# Mutations in a nanobody against a Myb-like protein

The target was the Myb-like domain-containing protein of Morella rubra, possibly a single domain of it.

Target sequence: MNTSDASPANGVSSSSEQEVWFAVQERALVQALKTFPKEANQRWERVAAAVPGKTVNQCKKKFALLKESFRNKKNVV

Starting nanobody, numbered sequentially like the target: QVQLVETGGGLVQAGGSLRLSCATSGFIFDIFSMGWYRQAPGKERELVASISNNGSTNYADSVKGRFTISRDNAKNTISLEMNSLKPDDTAVYYCNIGDDLDGSGANWGQGTQVTVSS

Here is the predicted structure of the unmutated complex.
Amino acid sequence: MNTSDASPANGVSSSSEQEVWFAVQERALVQALKTFPKEANQRWERVAAAVPGKTVNQCKKKFALLKESFRNKKNVV
Amino acid sequence: QVQLVETGGGLVQAGGSLRLSCATSGFIFDIFSMGWYRQAPGKERELVASISNNGSTNYADSVKGRFTISRDNAKNTISLEMNSLKPDDTAVYYCNIGDDLDGSGANWGQGTQVTVSS
Repeated sequence: MNTSDASPANGVSSSSEQEVWFAVQERALVQALKTFPKEANQRWERVAAAVPGKTVNQCKKKFALLKESFRNKKNVV
Repeated sequence: QVQLVETGGGLVQAGGSLRLSCATSGFIFDIFSMGWYRQAPGKERELVASISNNGSTNYADSVKGRFTISRDNAKNTISLEMNSLKPDDTAVYYCNIGDDLDGSGANWGQGTQVTVSS
């Protein structure tokens, strides 16, 4: 079981794609969040369709992480 | 880190106008709805105006028709144009994200004081 040989925040985490975001995916997410505002019908389904390799839940989780910087706690992982 | 810096407050006579500005940094501005909040002495902080990332606006009934929120995504700023000011508008004004934000535990700037004299 050679699952964590490298840095845990790097390639090993990519076997669980939920934790790894490549720059192109992050740019796609940002663009999709601009395209489909809070009021859009089926916002998250449309956002996830615009982000190759990510699901609705992964996109929601990433956005929630971005919002945590507005709370009094640091939420940088 | 998120920074929110409010400016433009001051003392103004009733019926006057002010324009508030909020400079933001430390987050991806374009993906969030933004809002202006105010807190008068002895009262809870309340949302007075919000603007979504596509430009859709909402206003509290008490300021509708008098206040205009706008955003500049190129400068990462939001503004509040306040016209026909009343003494009841006296408060410290704050900016923050305009939705999904709990007042408790939120990261607020120092705010900008608006005082409207009669």

All structures and effects on binding described here were computed, and none was measured.

Design 1. The nanobody mutation D99V replaced a CDR3 aspartate that formed a salt bridge with target K38. Computed binding went down relative to the starting design, which remained the current lead. The variant could not be placed reliably on the target, perhaps because a hydrophobic side chain was poorly suited to this positively charged area.

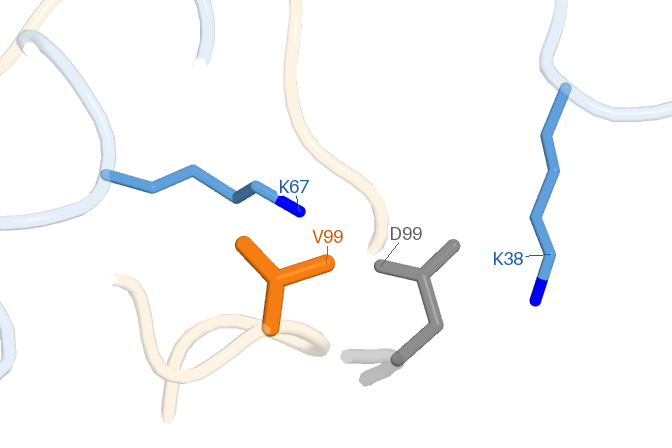
D99V overlaid on the earlier pose near K38 and K67, with the old side chain gray, the new one orange and target residues blue. In every panel, a dashed line is a polar contact in that particular model; only those that persist from model to model count as bonds in the text.

Design 2. I97T altered a CDR3 isoleucine that rested against target K67 and F70. The mutation was expected to reduce affinity and was dropped. No dependable binding geometry emerged. The smaller, polar threonine probably made a poorer partner for the lysine's hydrocarbon stem and the aromatic ring.

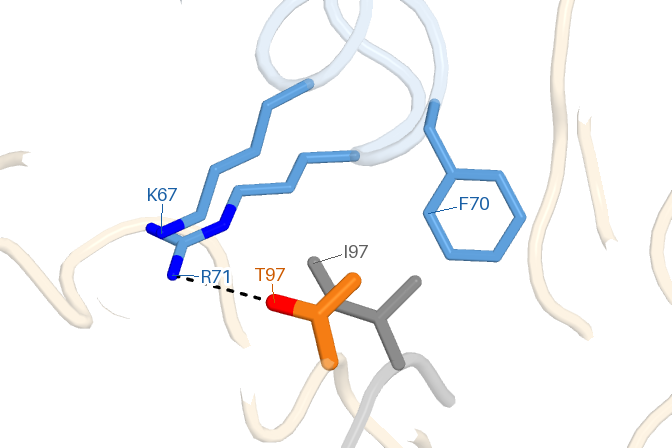
I97T with target K67, F70 and R71.

Design 3. In CDR1, D30E lengthened an aspartate that lay against target K34 and formed a salt bridge with it. Computed binding was essentially unchanged, and the lead stood. Glutamate touched target V30 and K34 without the bridge, suggesting that this ion pair was dispensable.

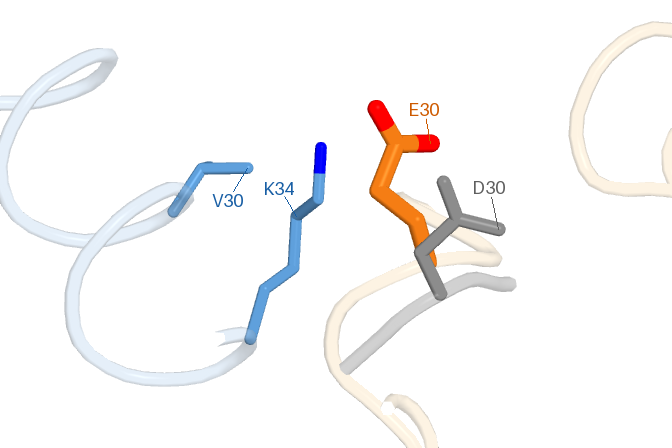
D30E with target V30 and K34.

Design 4. F27P put proline in place of a CDR1 phenylalanine that contacted target F70. Predicted affinity stayed about level, so the mutation was not kept. Proline had no lasting contact with the target, which implied that the aromatic pairing had contributed little.

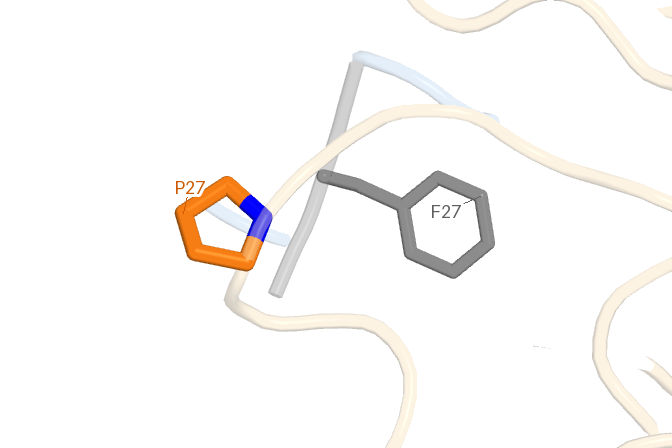
F27P, with the old binder overlaid on the new pose and no target residue close enough to draw.

Design 5. The CDR3 aspartate changed by D100E had formed a salt bridge with target K67. Little effect on affinity was expected, and the lead was retained. Glutamate kept the charge but made no persistent target contact, so this bridge also appeared inessential.

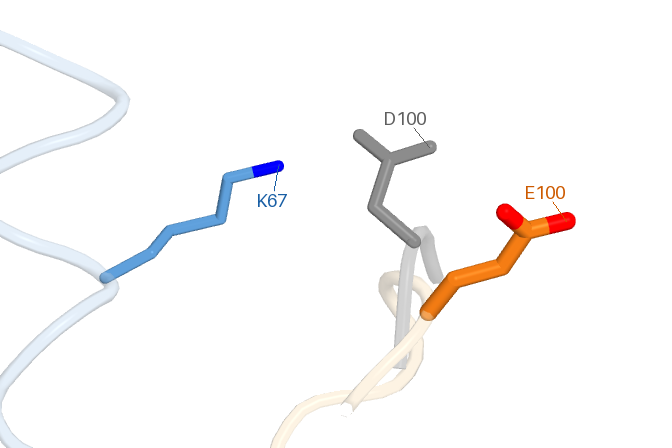
D100E with target K67.

Design 6. G105Y added an aromatic side chain to a CDR3 glycine whose backbone was hydrogen-bonded to that of target N72. Computed binding held steady, and glycine stayed. Tyrosine leaned on target F70 while the hydrogen bond disappeared, possibly an even trade.

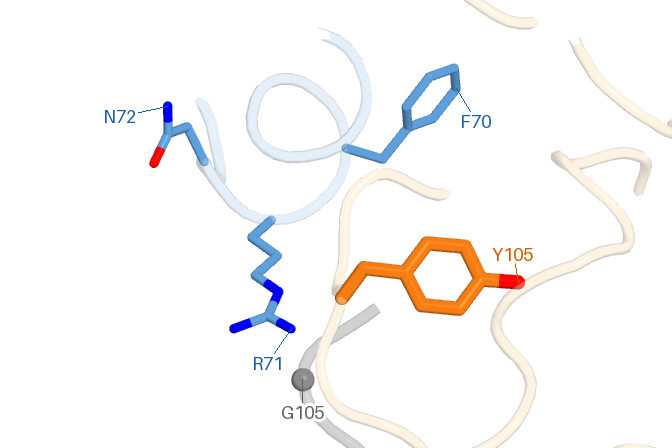
G105Y with target F70, R71 and N72.

Design 7. D30G removed the nanobody side chain paired with target K34. The mutation was expected to leave affinity much the same and was set aside. Glycine only grazed target L33 and K34, and the nanobody repositioned. Its F27 moved from target F70 to V30 and L66, while its I28 reached F70 and its F32 left that ring. As with glutamate, the salt bridge seemed unnecessary.

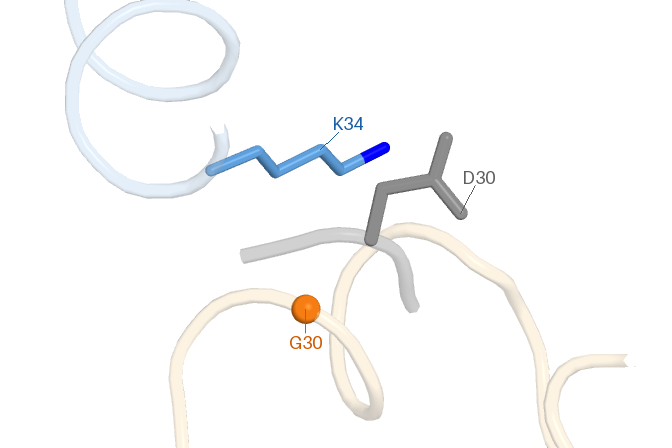
D30G with target K34.

Design 8. N107P replaced a CDR3 asparagine that lay against target F70 and shared a backbone hydrogen bond with it. Computed binding fell, leaving the lead in place. The modelled complex was too uncertain to assign contacts. Proline lacks an amide hydrogen and restricts the backbone, and it may have distorted this end of the loop.

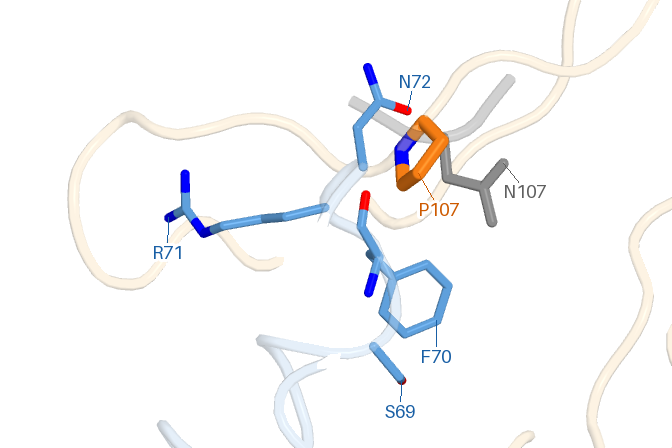
N107P overlaid on the earlier pose near target S69, F70, R71 and N72.

Design 9. In CDR2, N54G removed a side chain that rested on target P37. The mutation was expected to enhance affinity greatly, and this design became the current lead. Glycine merely brushed target P37 and E39, but its neighbours gained contacts. Nanobody S52 met target K38, N53 hydrogen-bonded to the K38 backbone, and S56 hydrogen-bonded to target E39. Nanobody V2 left target S69, and N107 lost its backbone bond to target F70. A small, flexible residue probably let CDR2 settle closer to the target loop.

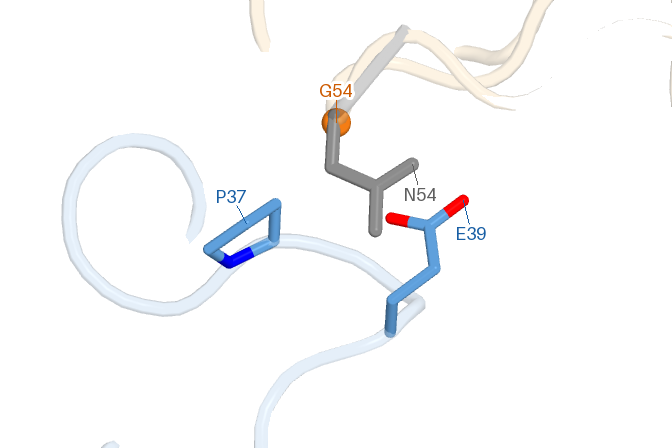
N54G near target P37 and E39, with the old binder overlaid on the new pose.

Design 10. D99Y changed the CDR3 aspartate, which in the current lead made only glancing contact with target K38, K67 and R71. Computed binding dropped sharply, and the mutation was discarded. Like valine, tyrosine gave no reliable placement. Both results suggested that a small acidic residue suited these basic surroundings, even without a distinct salt bridge.

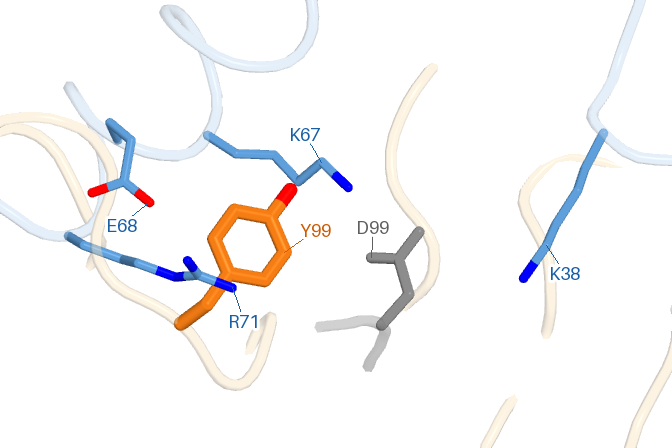
D99Y overlaid on the earlier pose near target K38, K67, E68 and R71.

Design 11. N53L replaced the CDR2 asparagine that touched target P37 and hydrogen-bonded to the backbone of target L33 and K38. A large reduction in affinity was expected, so asparagine was kept. The variant had no well-defined position on the target. Leucine is similar in size but cannot form side-chain hydrogen bonds, which likely explained the loss.

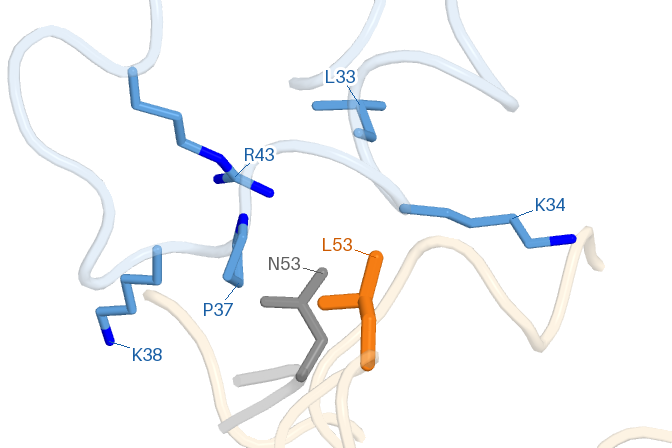
N53L with target L33, K34, P37, K38 and R43.

Design 12. F32L exchanged a CDR1 ring that sat against target F63, L66 and K67. Computed binding hardly moved, and the lead was unchanged. Leucine contacted target F63, K67 and F70, while nanobody L4, I28 and I31 picked up target F70, L66 and K34, respectively. Hydrophobic bulk seemed to matter more here than aromaticity.

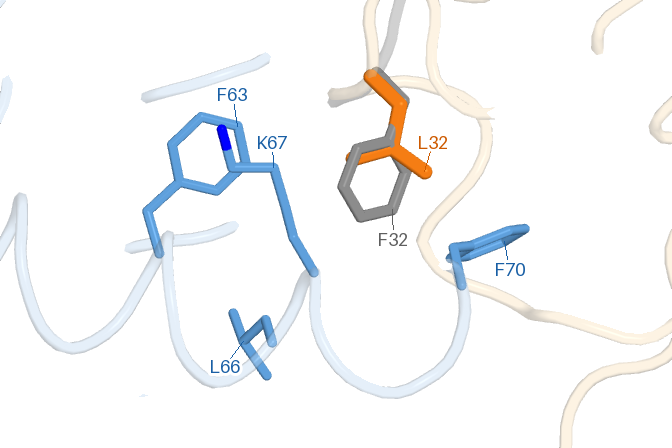
F32L with target F63, L66, K67 and F70.

Design 13. I31L moved the branch point of a CDR1 side chain lodged against target V30, L33 and F63. The mutation was expected to reduce affinity and was not adopted. Leucine kept target V30 and L33 but exchanged F63 for K34, and nanobody F32 lost target L66. Isoleucine's shape apparently fitted this hydrophobic patch better.

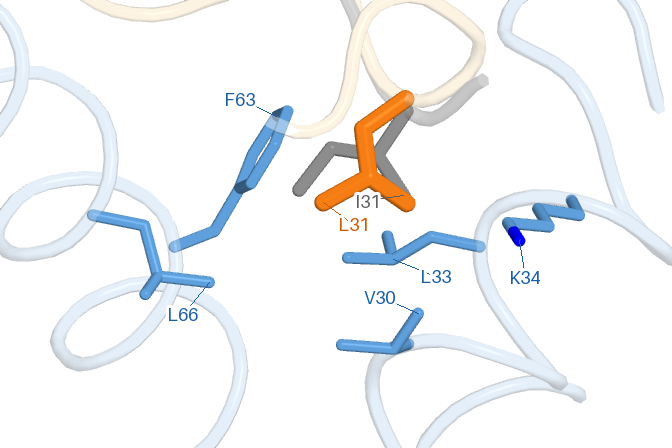
I31L with target V30, L33, K34, F63 and L66.

Design 14. S104P introduced proline at a CDR3 serine that had no consistent target contact. Computed binding went up substantially, making this design, with N54G retained, the current lead. Proline only skimmed target K67, but the nanobody settled differently. Its I31 gained target K34, its D99 formed a backbone hydrogen bond with target K38, and its D100 met target F63. Nanobody V2 and F27 left target F70, and S56 no longer pressed against target E39. Proline probably acted by holding CDR3 in a favorable shape.

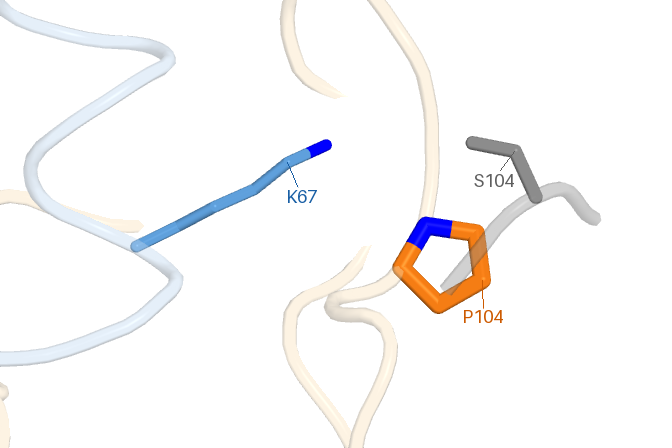
S104P near target K67, with the old binder overlaid on the new pose.

Design 15. P104E replaced that proline, lightly in contact with target K67, with a flexible acidic residue. Computed binding went down steeply, and proline was retained. Glutamate made a backbone hydrogen bond with target R71, but nanobody L101 lost its contact with target W44. Together with the serine result, this suggested that the ring's constraint on the loop was what counted.

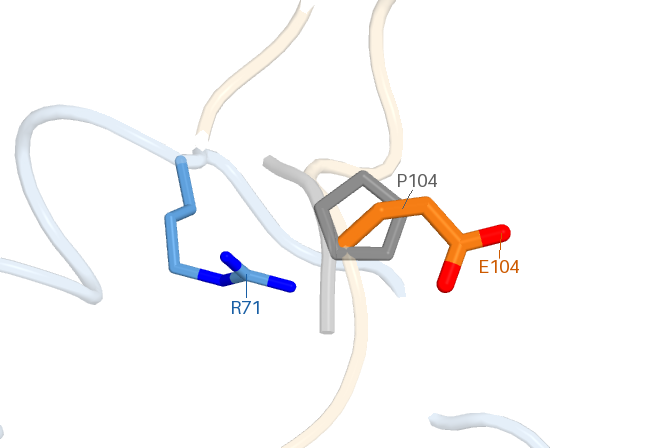
P104E near target R71, with the old binder overlaid on the new pose.

Design 16. N107Y enlarged the CDR3 asparagine, which by then only grazed target E68. The mutation was expected to reduce affinity markedly and was rejected. Tyrosine restored the backbone hydrogen bond with target F70, and nanobody V2, F27 and I97 all regained that ring, while nanobody A106 lost its backbone bond to target E68. The added contacts did not explain the decline, although tyrosine, like proline, may have disturbed the arrangement of CDR3.

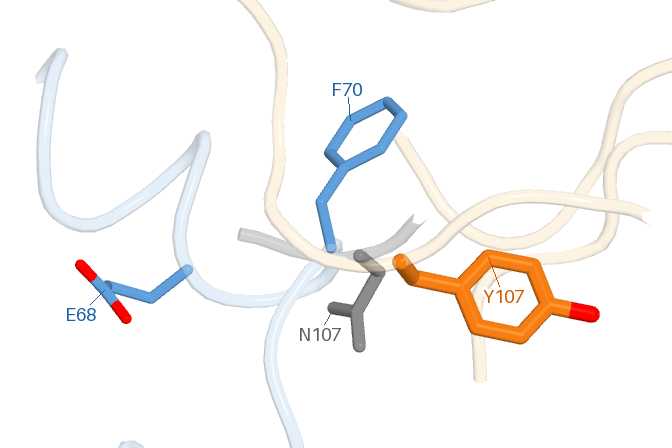
N107Y with target E68 and F70.

Design 17. I28V shortened a CDR1 side chain that lay against target V30. No appreciable change in affinity was expected, and the lead stood. Valine contacted target F70 instead, and nanobody S56 pressed against target E39 again. The position appeared to accept either branched hydrophobic residue.

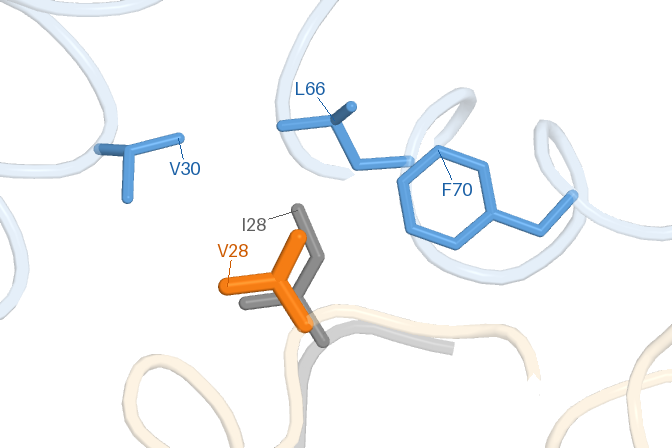
I28V with target V30, L66 and F70.

The best design overall was design 14, carrying N54G and S104P. It was expected to bind far more strongly than the starting nanobody, and its interface was modelled with confidence.

Final sequence: QVQLVETGGGLVQAGGSLRLSCATSGFIFDIFSMGWYRQAPGKERELVASISNGGSTNYADSVKGRFTISRDNAKNTISLEMNSLKPDDTAVYYCNIGDDLDGPGANWGQGTQVTVSS

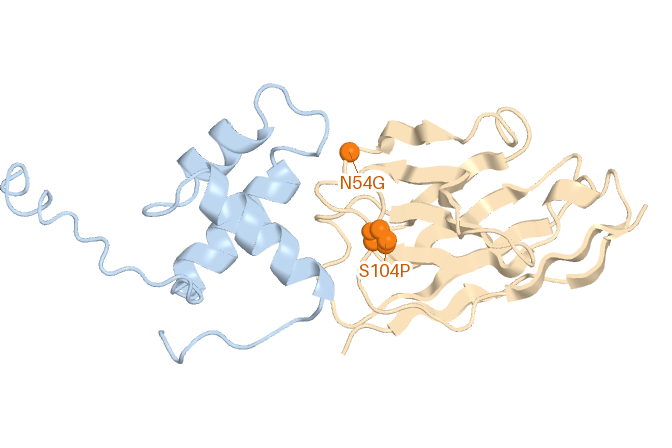
The whole final complex, with the target pale blue, the nanobody pale orange and side chains that differ from the start as orange spheres.

The predictions favored hydrophobic side chains against the target's helices. Nanobody I31 met target L33, K34 and F63, and isoleucine was preferred to leucine. Nanobody F32 covered target F63, L66 and K67, with leucine an acceptable substitute, and I97 lay against target K67. Nanobody L101, never mutated, reached target W44, K60 and F63.

At the target loop from P37 to E39, the predictions favored hydrogen-bonding partners: N53 for the backbone of target L33 and K38, and S52 and S56, both untested, for target E39. In CDR3 they favored aspartate at 99, near target K38, while the untested D102 formed a salt bridge with target K67. Both large predicted gains came from residues that scarcely touched the target, G54 and P104, probably through loop shape.

The predictions disfavored valine or tyrosine at nanobody position 99, leucine at 53, threonine at 97, glutamate at 104, and proline or tyrosine at 107. They gave little weight to the original salt bridges of nanobody D30 and D100, and no reward for additional contact with target F70.